# Tuning an antibody against an Orbilia ACB domain-containing protein

The target is an ACB domain-containing protein from Orbilia, possibly a single domain of it: MPPTKPTPFTLATITAIKHLTPKIESNPDPLQSIRDSTSLYGLYMQATIGDYRRPFPTNPDIYERTAWLKWMSHKGMSQAEAQKQYVEMVSRLMAEYGVED

The starting binder is an antibody Fv: VH: QITLKESGPTLVKPTQTLTLTCTFSGFSMSERAAGISWIRQPPGKALEWLASIYAFNVKFNNPSLKSRLTVTKDTSKNQVVLTMTNMDPVDTATYYCARVLITSSGTYYLDVWGQGTLVTVSS VL: DIQMTQSPSSLSTSVGDRVTITCRASQGIEDSVAWYQQKPGKAPKLLIYAADNLQSGVASRFSGSGSGTDFTFTISSLQPEDVATYFCQQDWDGRFTFGQGTKLEIK

A model of the two together, with the target as the first chain:
């Protein structure tokens, strides 16, 4: 079977997990850290799963609530469009956090 | 081949903090909205879910244990770490980590489990 | 918190018999149920996910059905290697709960 060429989405995900997420997690501003990590999560879930279809968990903490809101905010967005926006967000956050090569 | 393995102490004294490590191989969280869940089973009793961690450090916790649990991830080492504070003899159980997958319709399932590690909490 | 009530708690039957185990969810959860097999001293093994999807590599004698609150797990013809405890699990809101289990034995 011939090797599958990685998509821009797959490459951005590998880069984000390996290089970007550790920088976001160590951000001394905890609100910015939560916002950036859940923003990536929301687009990632829309790109891989599609629309959020389950009820919101009862009594969520701020992290759970933010992650749910970010994913749900993309309801109706196609998976292809979510992949595109995800790649763009990874690029923007990499520049903001100083992640290169 | 996908594998998960739990490691950590097998004996803990009451009030101590338990730290367990799940080391996994053969998959990447970048491939399929995958996560790692921790589940425990007291001897002869039902399974109890503890926590799940997904990409970008997004976490869900069992609400009844939330104040005692911390889950972290080190993607460079393919490891997930569970910390559980203030251990009590009732926390004696086999602790498992498992891969959680999410279907396109939004259901979750635990498709590969580690072999488990028995943690005994006793004076 | 979504409770999964599993029935029966134990079952003893003969090789070749049809086995039926049920789970009832405390609220509607659509198809958000998985079924696991656990042999003594071993980790659980996934058999069925999303109520009726057979996991890869699992024998076709295992099946699941149901939606909403009532779910059924079936072994069409019991084999000796099927002696185990079986658990249902709900996954409705990303917070999992398990049934108490059904011990299956052969007469």
């Amino acid at each position: 079977m011939p090797p599958t060429k990685p998509t821009p989405f797959t490459l951005a995900t590998i880069t984000a997990i390996k290089h970007l997420t550790p920088k976001i997690e160590s951000n001394p501003d905890p609100l910015q850290s939560i916002r950036d990590s859940t923003s990536l999560y929301g687009l990632y879930m829309q790109a891989t799963i599609g629309d959020y279809r389950r009820p919101f968990p009862t009594n969520p903490d701020i992290y759970e609530r933010t992650a749910w809101l970010k994913w749900m905010s993309h309801k109706g967005m196609s998976q292809a469009e979510a992949q595109k926006q995800y790649v763009e967000m990874v690029s923007r956050l990499m520049a903001e956090y100083g992640v290169e090569d | 081949q996908i594998t998960l393995k739990e490691s950590g102490p097998t004996l803990v004294k009451p009030t101590q903090t338990l730290t367990l490590t799940c080391t996994f191989s053969g998959f990447s969280m970048s491939e399929r909205a995958a996560g790692i869940s921790w589940i425990r089973q007291p001897p002869g009793k039902a399974l109890e879910w503890l926590a799940s961690i997904y990409a970008f450090n997004v976490k869900f916790n069992n609400p009844s244990l939330k104040s005692r649990l911390t889950v972290t991830k080190d993607t460079s080492k393919n490891q997930v770490v569970l910390t559980m504070t203030n251990m009590d003899p009732v926390d004696t159980a086999t602790y498992y980590c498992a891969r959680v997958l999410i279907t396109s319709s939004g259901t979750y399932y635990l498709d590969v489990w580690g072999q488990g590690t028995l943690v005994t909490v006793s004076s | 918190d979504i409770q999964m009530t599993q029935s029966p708690s134990s079952l003893s039957t003969s090789v070749g018999d049809r086995v039926t185990i049920t789970c009832r969810a405390s609220q509607g959860i659509e198809d958000s149920v998985a079924w696991y097999q656990q042999k003594p001293g071993k980790a659980p093994k996934l058999l069925i996910y999303a109520a009726d999807n057979l996991q890869s590599g699992v024998a076709s004698r295992f099946s699941g059905s149901g939606s909403g609150t009532d779910f059924t797990f079936t072994i069409s013809s019991l084999q000796p290697e099927d002696v185990a405890t079986y658990f249902c699990q709900q996954d409705w809101d990303g917070r999992f709960t398990f049934g108490q289990g059904t011990k299956l034995e052969i007469k």

The site spans helices and a loop. Heavy-chain CDR-H2 lies against a helical patch that includes target I17, L40, Y41, Y44 and Y86, while CDR-H3 and the light chain meet the loop around target R54. Numbering is sequential along each chain and follows no antibody scheme.

All structures and binding outcomes here come from computation, not measurement. Each trial makes one mutation in the template, meaning the best design so far.

## CDR-H2 and the target helices

Q: Is heavy-chain F56->L a predicted gain, loss or wash?

A: A loss, so the template keeps F56. Its ring nestles among target I17, S37, L40, Y41, Y44 and Y86, whereas leucine reaches only L40, Y44 and Y86. Both side chains are hydrophobic, but the smaller one probably leaves this aromatic-lined pocket underfilled.

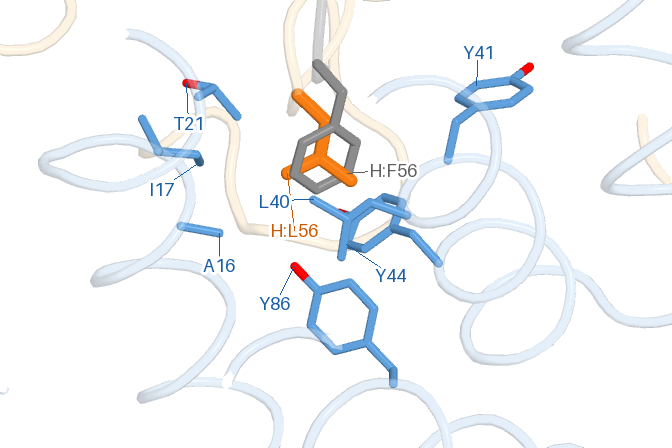
Heavy-chain F56->L, with the old side chain gray, the new one orange, and target residues including I17, L40, Y41, Y44 and Y86 blue. The close-ups each come from a single predicted structure, whose polar contacts are dashed; some don't hold up in repeat predictions, and the text doesn't count them.

Q: Does heavy-chain A55->M favour or disfavour predicted binding?

A: It favours binding, and M55 joins the template. Alanine only grazes target Y41 and Y44, while methionine rests against I17 and Y44. Its long, flexible side chain likely covers nonpolar surface that a methyl group cannot reach.

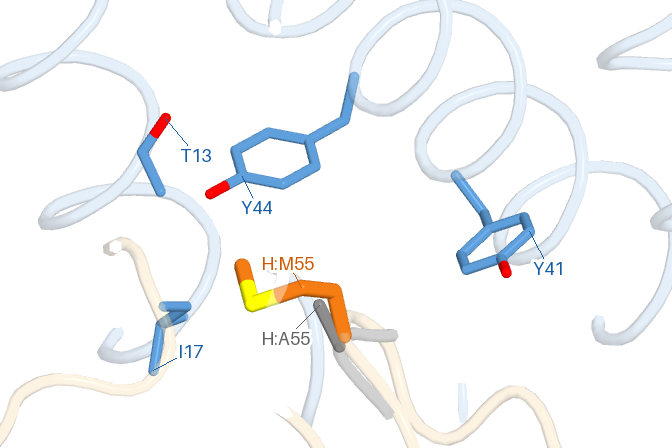
Heavy-chain A55->M beside target T13, I17, Y41 and Y44.

Q: If we introduce heavy-chain V58->L, does modelled binding go down?

A: Yes, it drops, and V58 stays. Valine sits against target T38, Y41 and Y63. Leucine trades Y63 for S37, and the backbone of heavy-chain F56 gains a hydrogen bond to target S37. Despite that bond, the longer side chain seems to fit less well than compact valine.

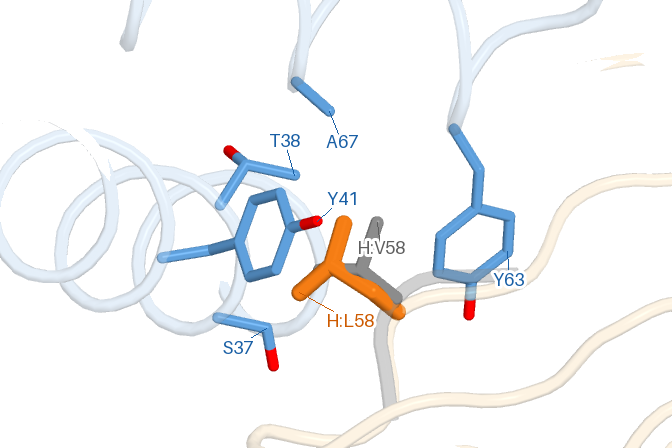
Heavy-chain V58->L among target S37, T38, Y41 and Y63.

Q: Does heavy-chain V58->W affect how the antibody binds?

A: It seems to: predicted binding weakens greatly, so valine remains. Tryptophan keeps target Y41 and reaches A67, but gives up T38 and Y63. A new salt bridge from heavy-chain K73 to target E25 does not compensate. Together with leucine, this suggests a space that tolerates extra bulk poorly.

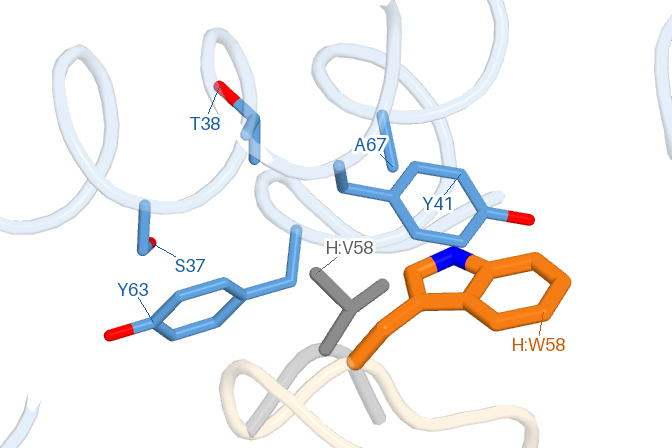
Heavy-chain V58->W among target T38, Y41, Y63 and A67.

Q: What is the expected affinity change for heavy-chain N61->T?

A: None to speak of, and the template keeps N61. Asparagine brushes target D61 and E64, and threonine brushes only E64. With so little contact, one small polar side chain apparently serves as well as the other.

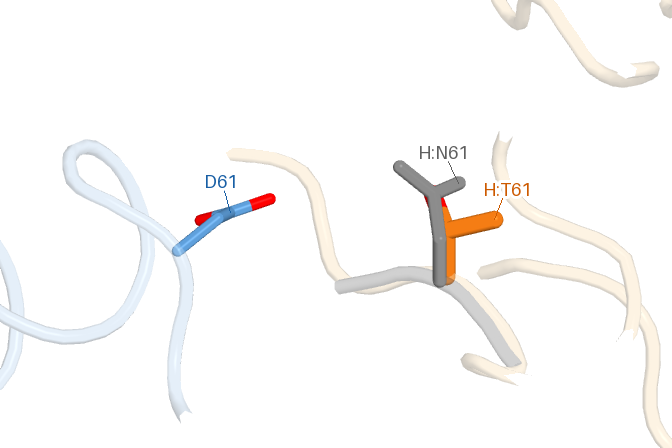
Heavy-chain N61->T near target D61.

## CDR-H3, CDR-L3 and the target loop

Q: Does heavy-chain T103->M come out as a computed gain, loss or wash?

A: A wash, so T103 stays. Both residues only skim target I49, although neighbouring heavy-chain I102 gains contact with target M45. A longer hydrophobic side chain probably offers little when it finds no surface to settle against.

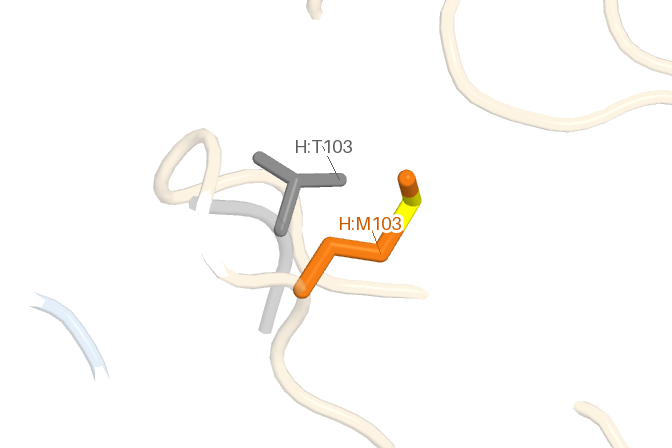
Heavy-chain T103->M, with no target residue close enough to be drawn.

Q: Is light-chain R95->Y predicted to favour or disfavour binding?

A: It does neither, and R95 is retained. Arginine forms a salt bridge with target E64 and hydrogen bonds to the backbone of T58 and N59. Tyrosine instead lies against target P57 and E64 and hydrogen bonds to E64.

Elsewhere, the backbones of heavy-chain N57 and N61 gain hydrogen bonds to target Y63 and E64 respectively, and heavy-chain K66 gains a salt bridge with E64. The new interactions plausibly balance those lost.

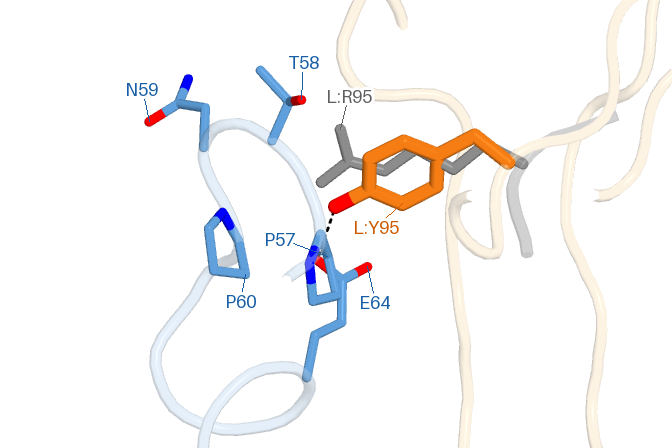
Light-chain R95->Y beside target P57, T58, N59 and E64.

Q: With heavy-chain T107->V, does predicted binding go down?

A: No, it goes up, and V107 enters the template. Valine has nearly the shape of threonine, with a methyl in place of the hydroxyl. Both make only glancing contact with target R54, so the contacts do not explain the improvement.

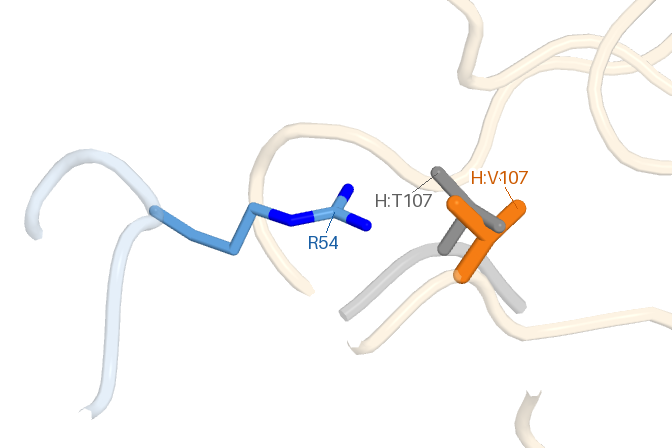
Heavy-chain T107->V near target R54.

Q: Does light-chain W92->Y affect modelled binding?

A: It doesn't appear to, and W92 stays. Either ring rests against target R54 and P55. Flat aromatic faces pair well with arginine and proline, and tyrosine seems to supply enough of that surface.

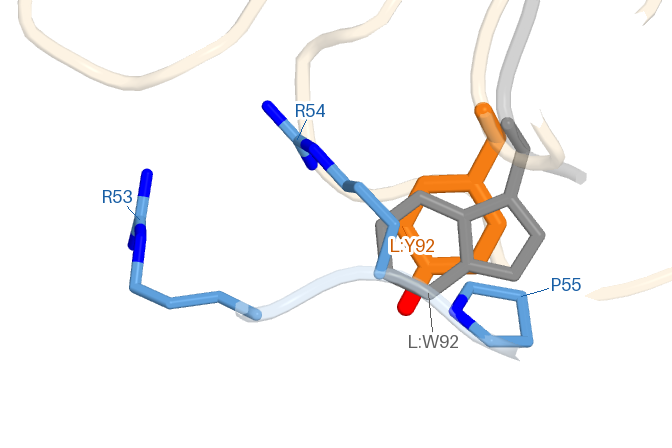
Light-chain W92->Y beside target R53, R54 and P55.

Q: What affinity change is expected for light-chain W92->L?

A: A decrease, so the template is unchanged. Leucine still meets target R54 and P55, and light-chain D93 gains contact with target P57, but light-chain D91 loses its salt bridge with R54. An aromatic ring at position 92 may hold that arginine in place better than a branched aliphatic group does.

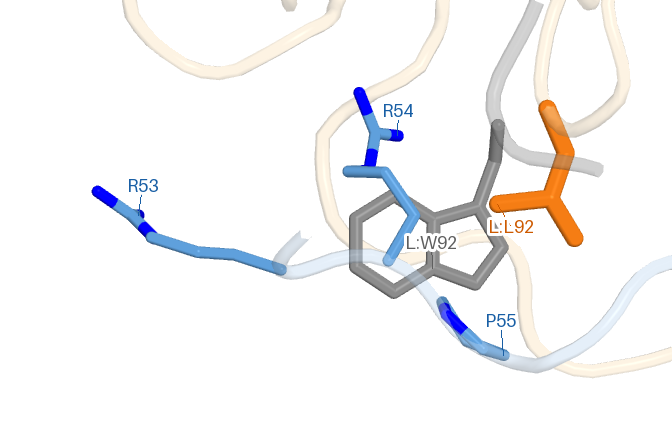
Light-chain W92->L beside target R53, R54 and P55.

## The helical pocket and its rim

Q: Gain, loss or wash: what is predicted for heavy-chain K59->V?

A: A wash, and K59 remains. Lysine's salt bridge with target E25 disappears, leaving valine in faint contact with target Y63 and E64. Heavy-chain A33 also loses a backbone hydrogen bond to target Y44, and heavy-chain N57 loses contact with target T21. The salt bridge seems to contribute little, perhaps because water competes for both charges.

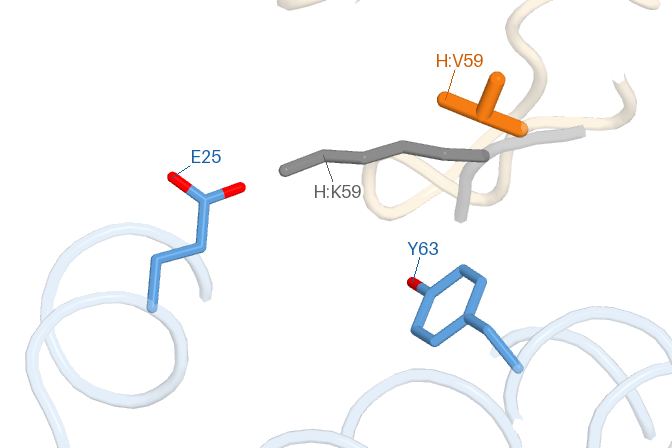
Heavy-chain K59->V near target E25 and Y63.

Q: Does heavy-chain F56->Y favour or disfavour computed binding?

A: It disfavours binding, so F56 stays. Tyrosine preserves the ring's contacts, adds packing against target S37 and hydrogen bonds to target Y86. Nearby, target E25 swaps its salt bridge from heavy-chain K59 to K73, and heavy-chain N57 parts from target T21.

One possible explanation is that stripping water from the hydroxyl and fitting it into the pocket costs more than the new hydrogen bond repays.

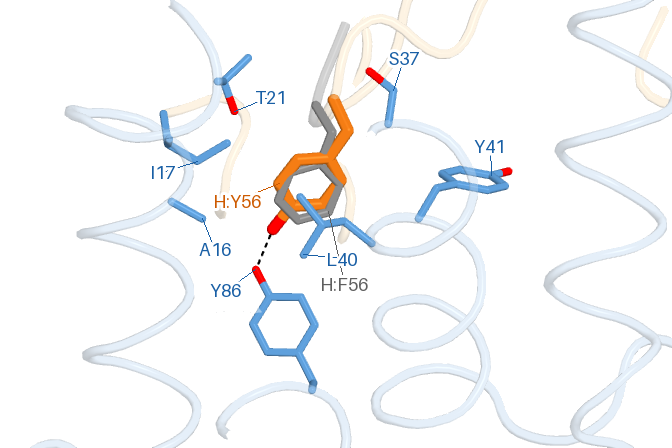
Heavy-chain F56->Y among target I17, S37, L40, Y41 and Y86.

## The target loop and its flanking helices

Q: If we introduce light-chain R95->L, does predicted binding go down?

A: Yes, it drops sharply, and R95 is kept. In this template, arginine lies along target P57, hydrogen bonds to the backbone and side chain of T58, and pairs with the charge of E64. Leucine scarcely reaches T58. Heavy-chain F56 gains a backbone hydrogen bond to target Y63, while heavy-chain N57 and K59 lose their links to target T21 and E25.

Since tyrosine is tolerated here, the need is probably for reach and hydrogen bonding more than for positive charge itself.

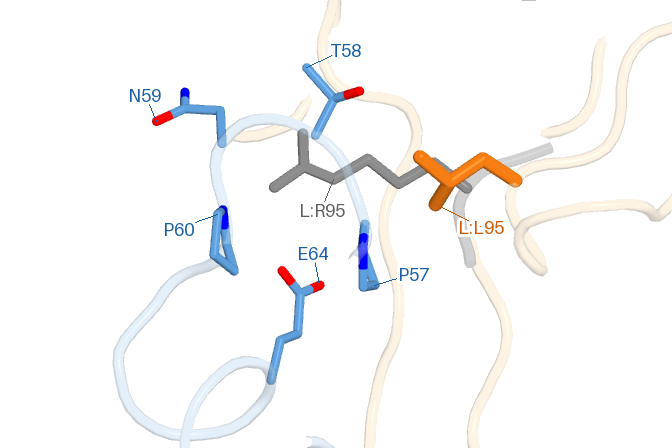
Light-chain R95->L beside target P57, T58, N59 and E64.

Q: Does heavy-chain I102->T alter predicted binding?

A: It doesn't appear to, and the template keeps I102. Isoleucine leans on target I49, which the smaller, more polar threonine hardly meets. The backbone hydrogen bond from heavy-chain A33 to target Y44 also goes. Neither interaction seems essential.

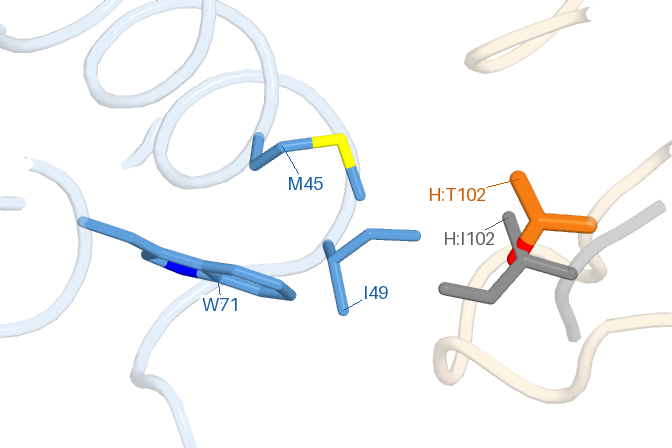
Heavy-chain I102->T near target M45, I49 and W71.

Q: What is the expected affinity change for the heavy-chain G106->N variant?

A: An increase, and N106 joins the template. Glycine offers just a backbone hydrogen bond to target R54. Asparagine keeps it, adds hydrogen bonds to the backbone of target D51 and R53, and fits against Y52, R53, R54 and W71. Its amide likely helps by satisfying the loop's backbone groups while filling space that glycine leaves empty.

Elsewhere, heavy-chain A33 gains contact with target I49 but loses its bond to Y44, and heavy-chain N57 and K59 let go of target T21 and E25.

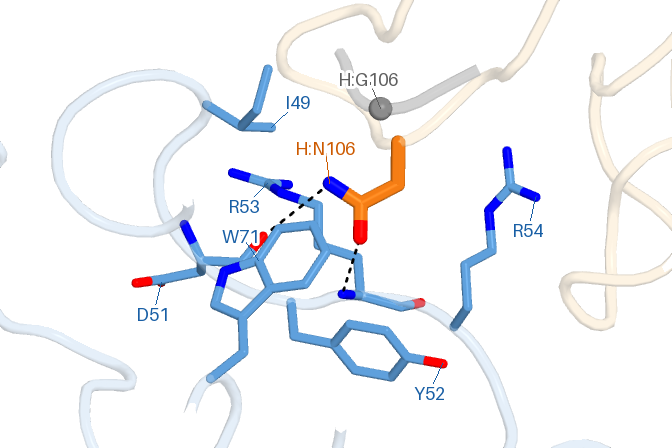
Heavy-chain G106->N among target D51, Y52, R53, R54 and W71.

Q: With heavy-chain N106 now beside target R54, is light-chain W92->Y a predicted gain, loss or wash?

A: A wash again, so W92 stays. Both rings still lie against target R54 and P55. They appear interchangeable even after the arginine's surroundings have changed.

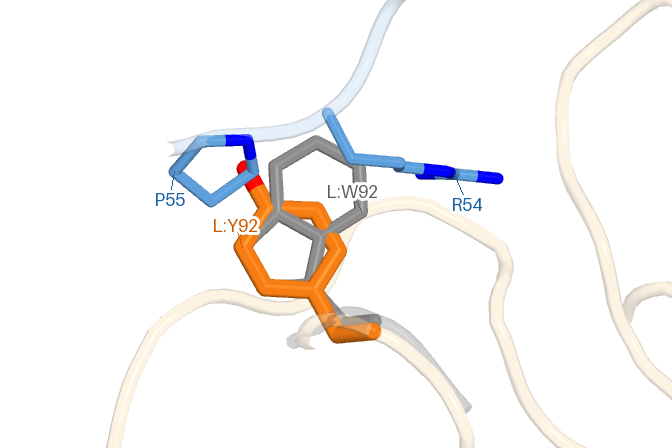
Light-chain W92->Y beside target R54 and P55.

## The CDR-H2 turn

Q: Does heavy-chain N57->G favour or disfavour modelled binding?

A: It does neither, and N57 remains. Asparagine touches target E25 and hydrogen bonds to it, whereas glycine makes a backbone hydrogen bond to target Y63. That bond may offset the loss, or the contact with E25 may be worth little, as the heavy-chain K59 trial also suggests.

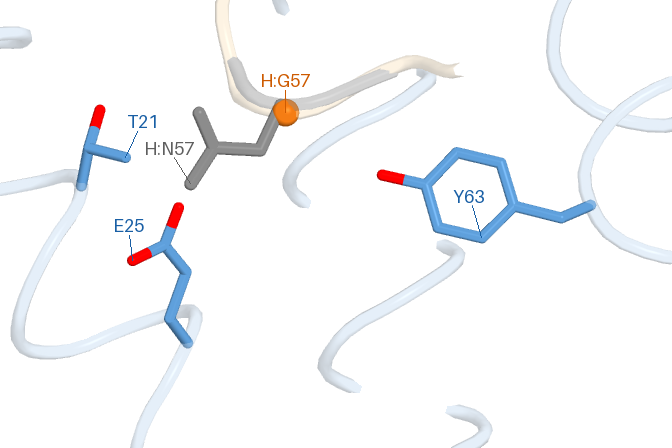
Heavy-chain N57->G near target T21, E25 and Y63.

## The whole interface

The best design carries heavy-chain A55->M, T107->V and G106->N with an unchanged light chain. It is predicted to bind far better than the starting antibody, and its interface is modelled with confidence.

Its sequence is: VH: QITLKESGPTLVKPTQTLTLTCTFSGFSMSERAAGISWIRQPPGKALEWLASIYMFNVKFNNPSLKSRLTVTKDTSKNQVVLTMTNMDPVDTATYYCARVLITSSNVYYLDVWGQGTLVTVSS VL: DIQMTQSPSSLSTSVGDRVTITCRASQGIEDSVAWYQQKPGKAPKLLIYAADNLQSGVASRFSGSGSGTDFTFTISSLQPEDVATYFCQQDWDGRFTFGQGTKLEIK

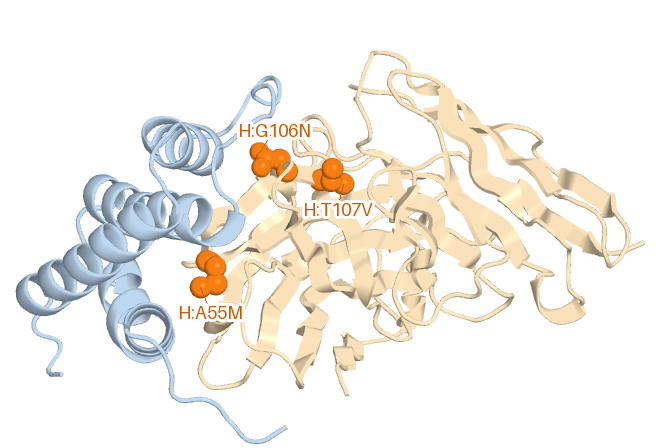
The final complex, with the target pale blue, the binder pale orange, and the side chains that differ from the start as orange spheres.

Against the target helices, the predictions favour closely fitted hydrophobic side chains. Heavy-chain position 56 does best with phenylalanine in the pocket of target L40, Y41, Y44 and Y86. Heavy-chain position 55 benefits from methionine's reach toward target I17 and Y44, and heavy-chain position 58 prefers compact valine beside target T38 and Y41.

Along the target loop, they favour hydrogen bonding and aromatic surface. That means asparagine at heavy-chain 106 for the backbone of target D51 and R53, tryptophan or tyrosine at light-chain 92 against target R54 and P55, and arginine or tyrosine at light-chain 95 to engage target E64. Valine is also preferred to threonine at heavy-chain 107, for reasons the contacts leave open.

The substitutions tried at heavy-chain 57, 59, 61, 102 and 103 make little predicted difference. The predictions argue against shrinking heavy-chain F56 or giving it a hydroxyl, against enlarging heavy-chain V58, especially to tryptophan, and against leucine at light-chain 92 or, more strongly, at light-chain 95.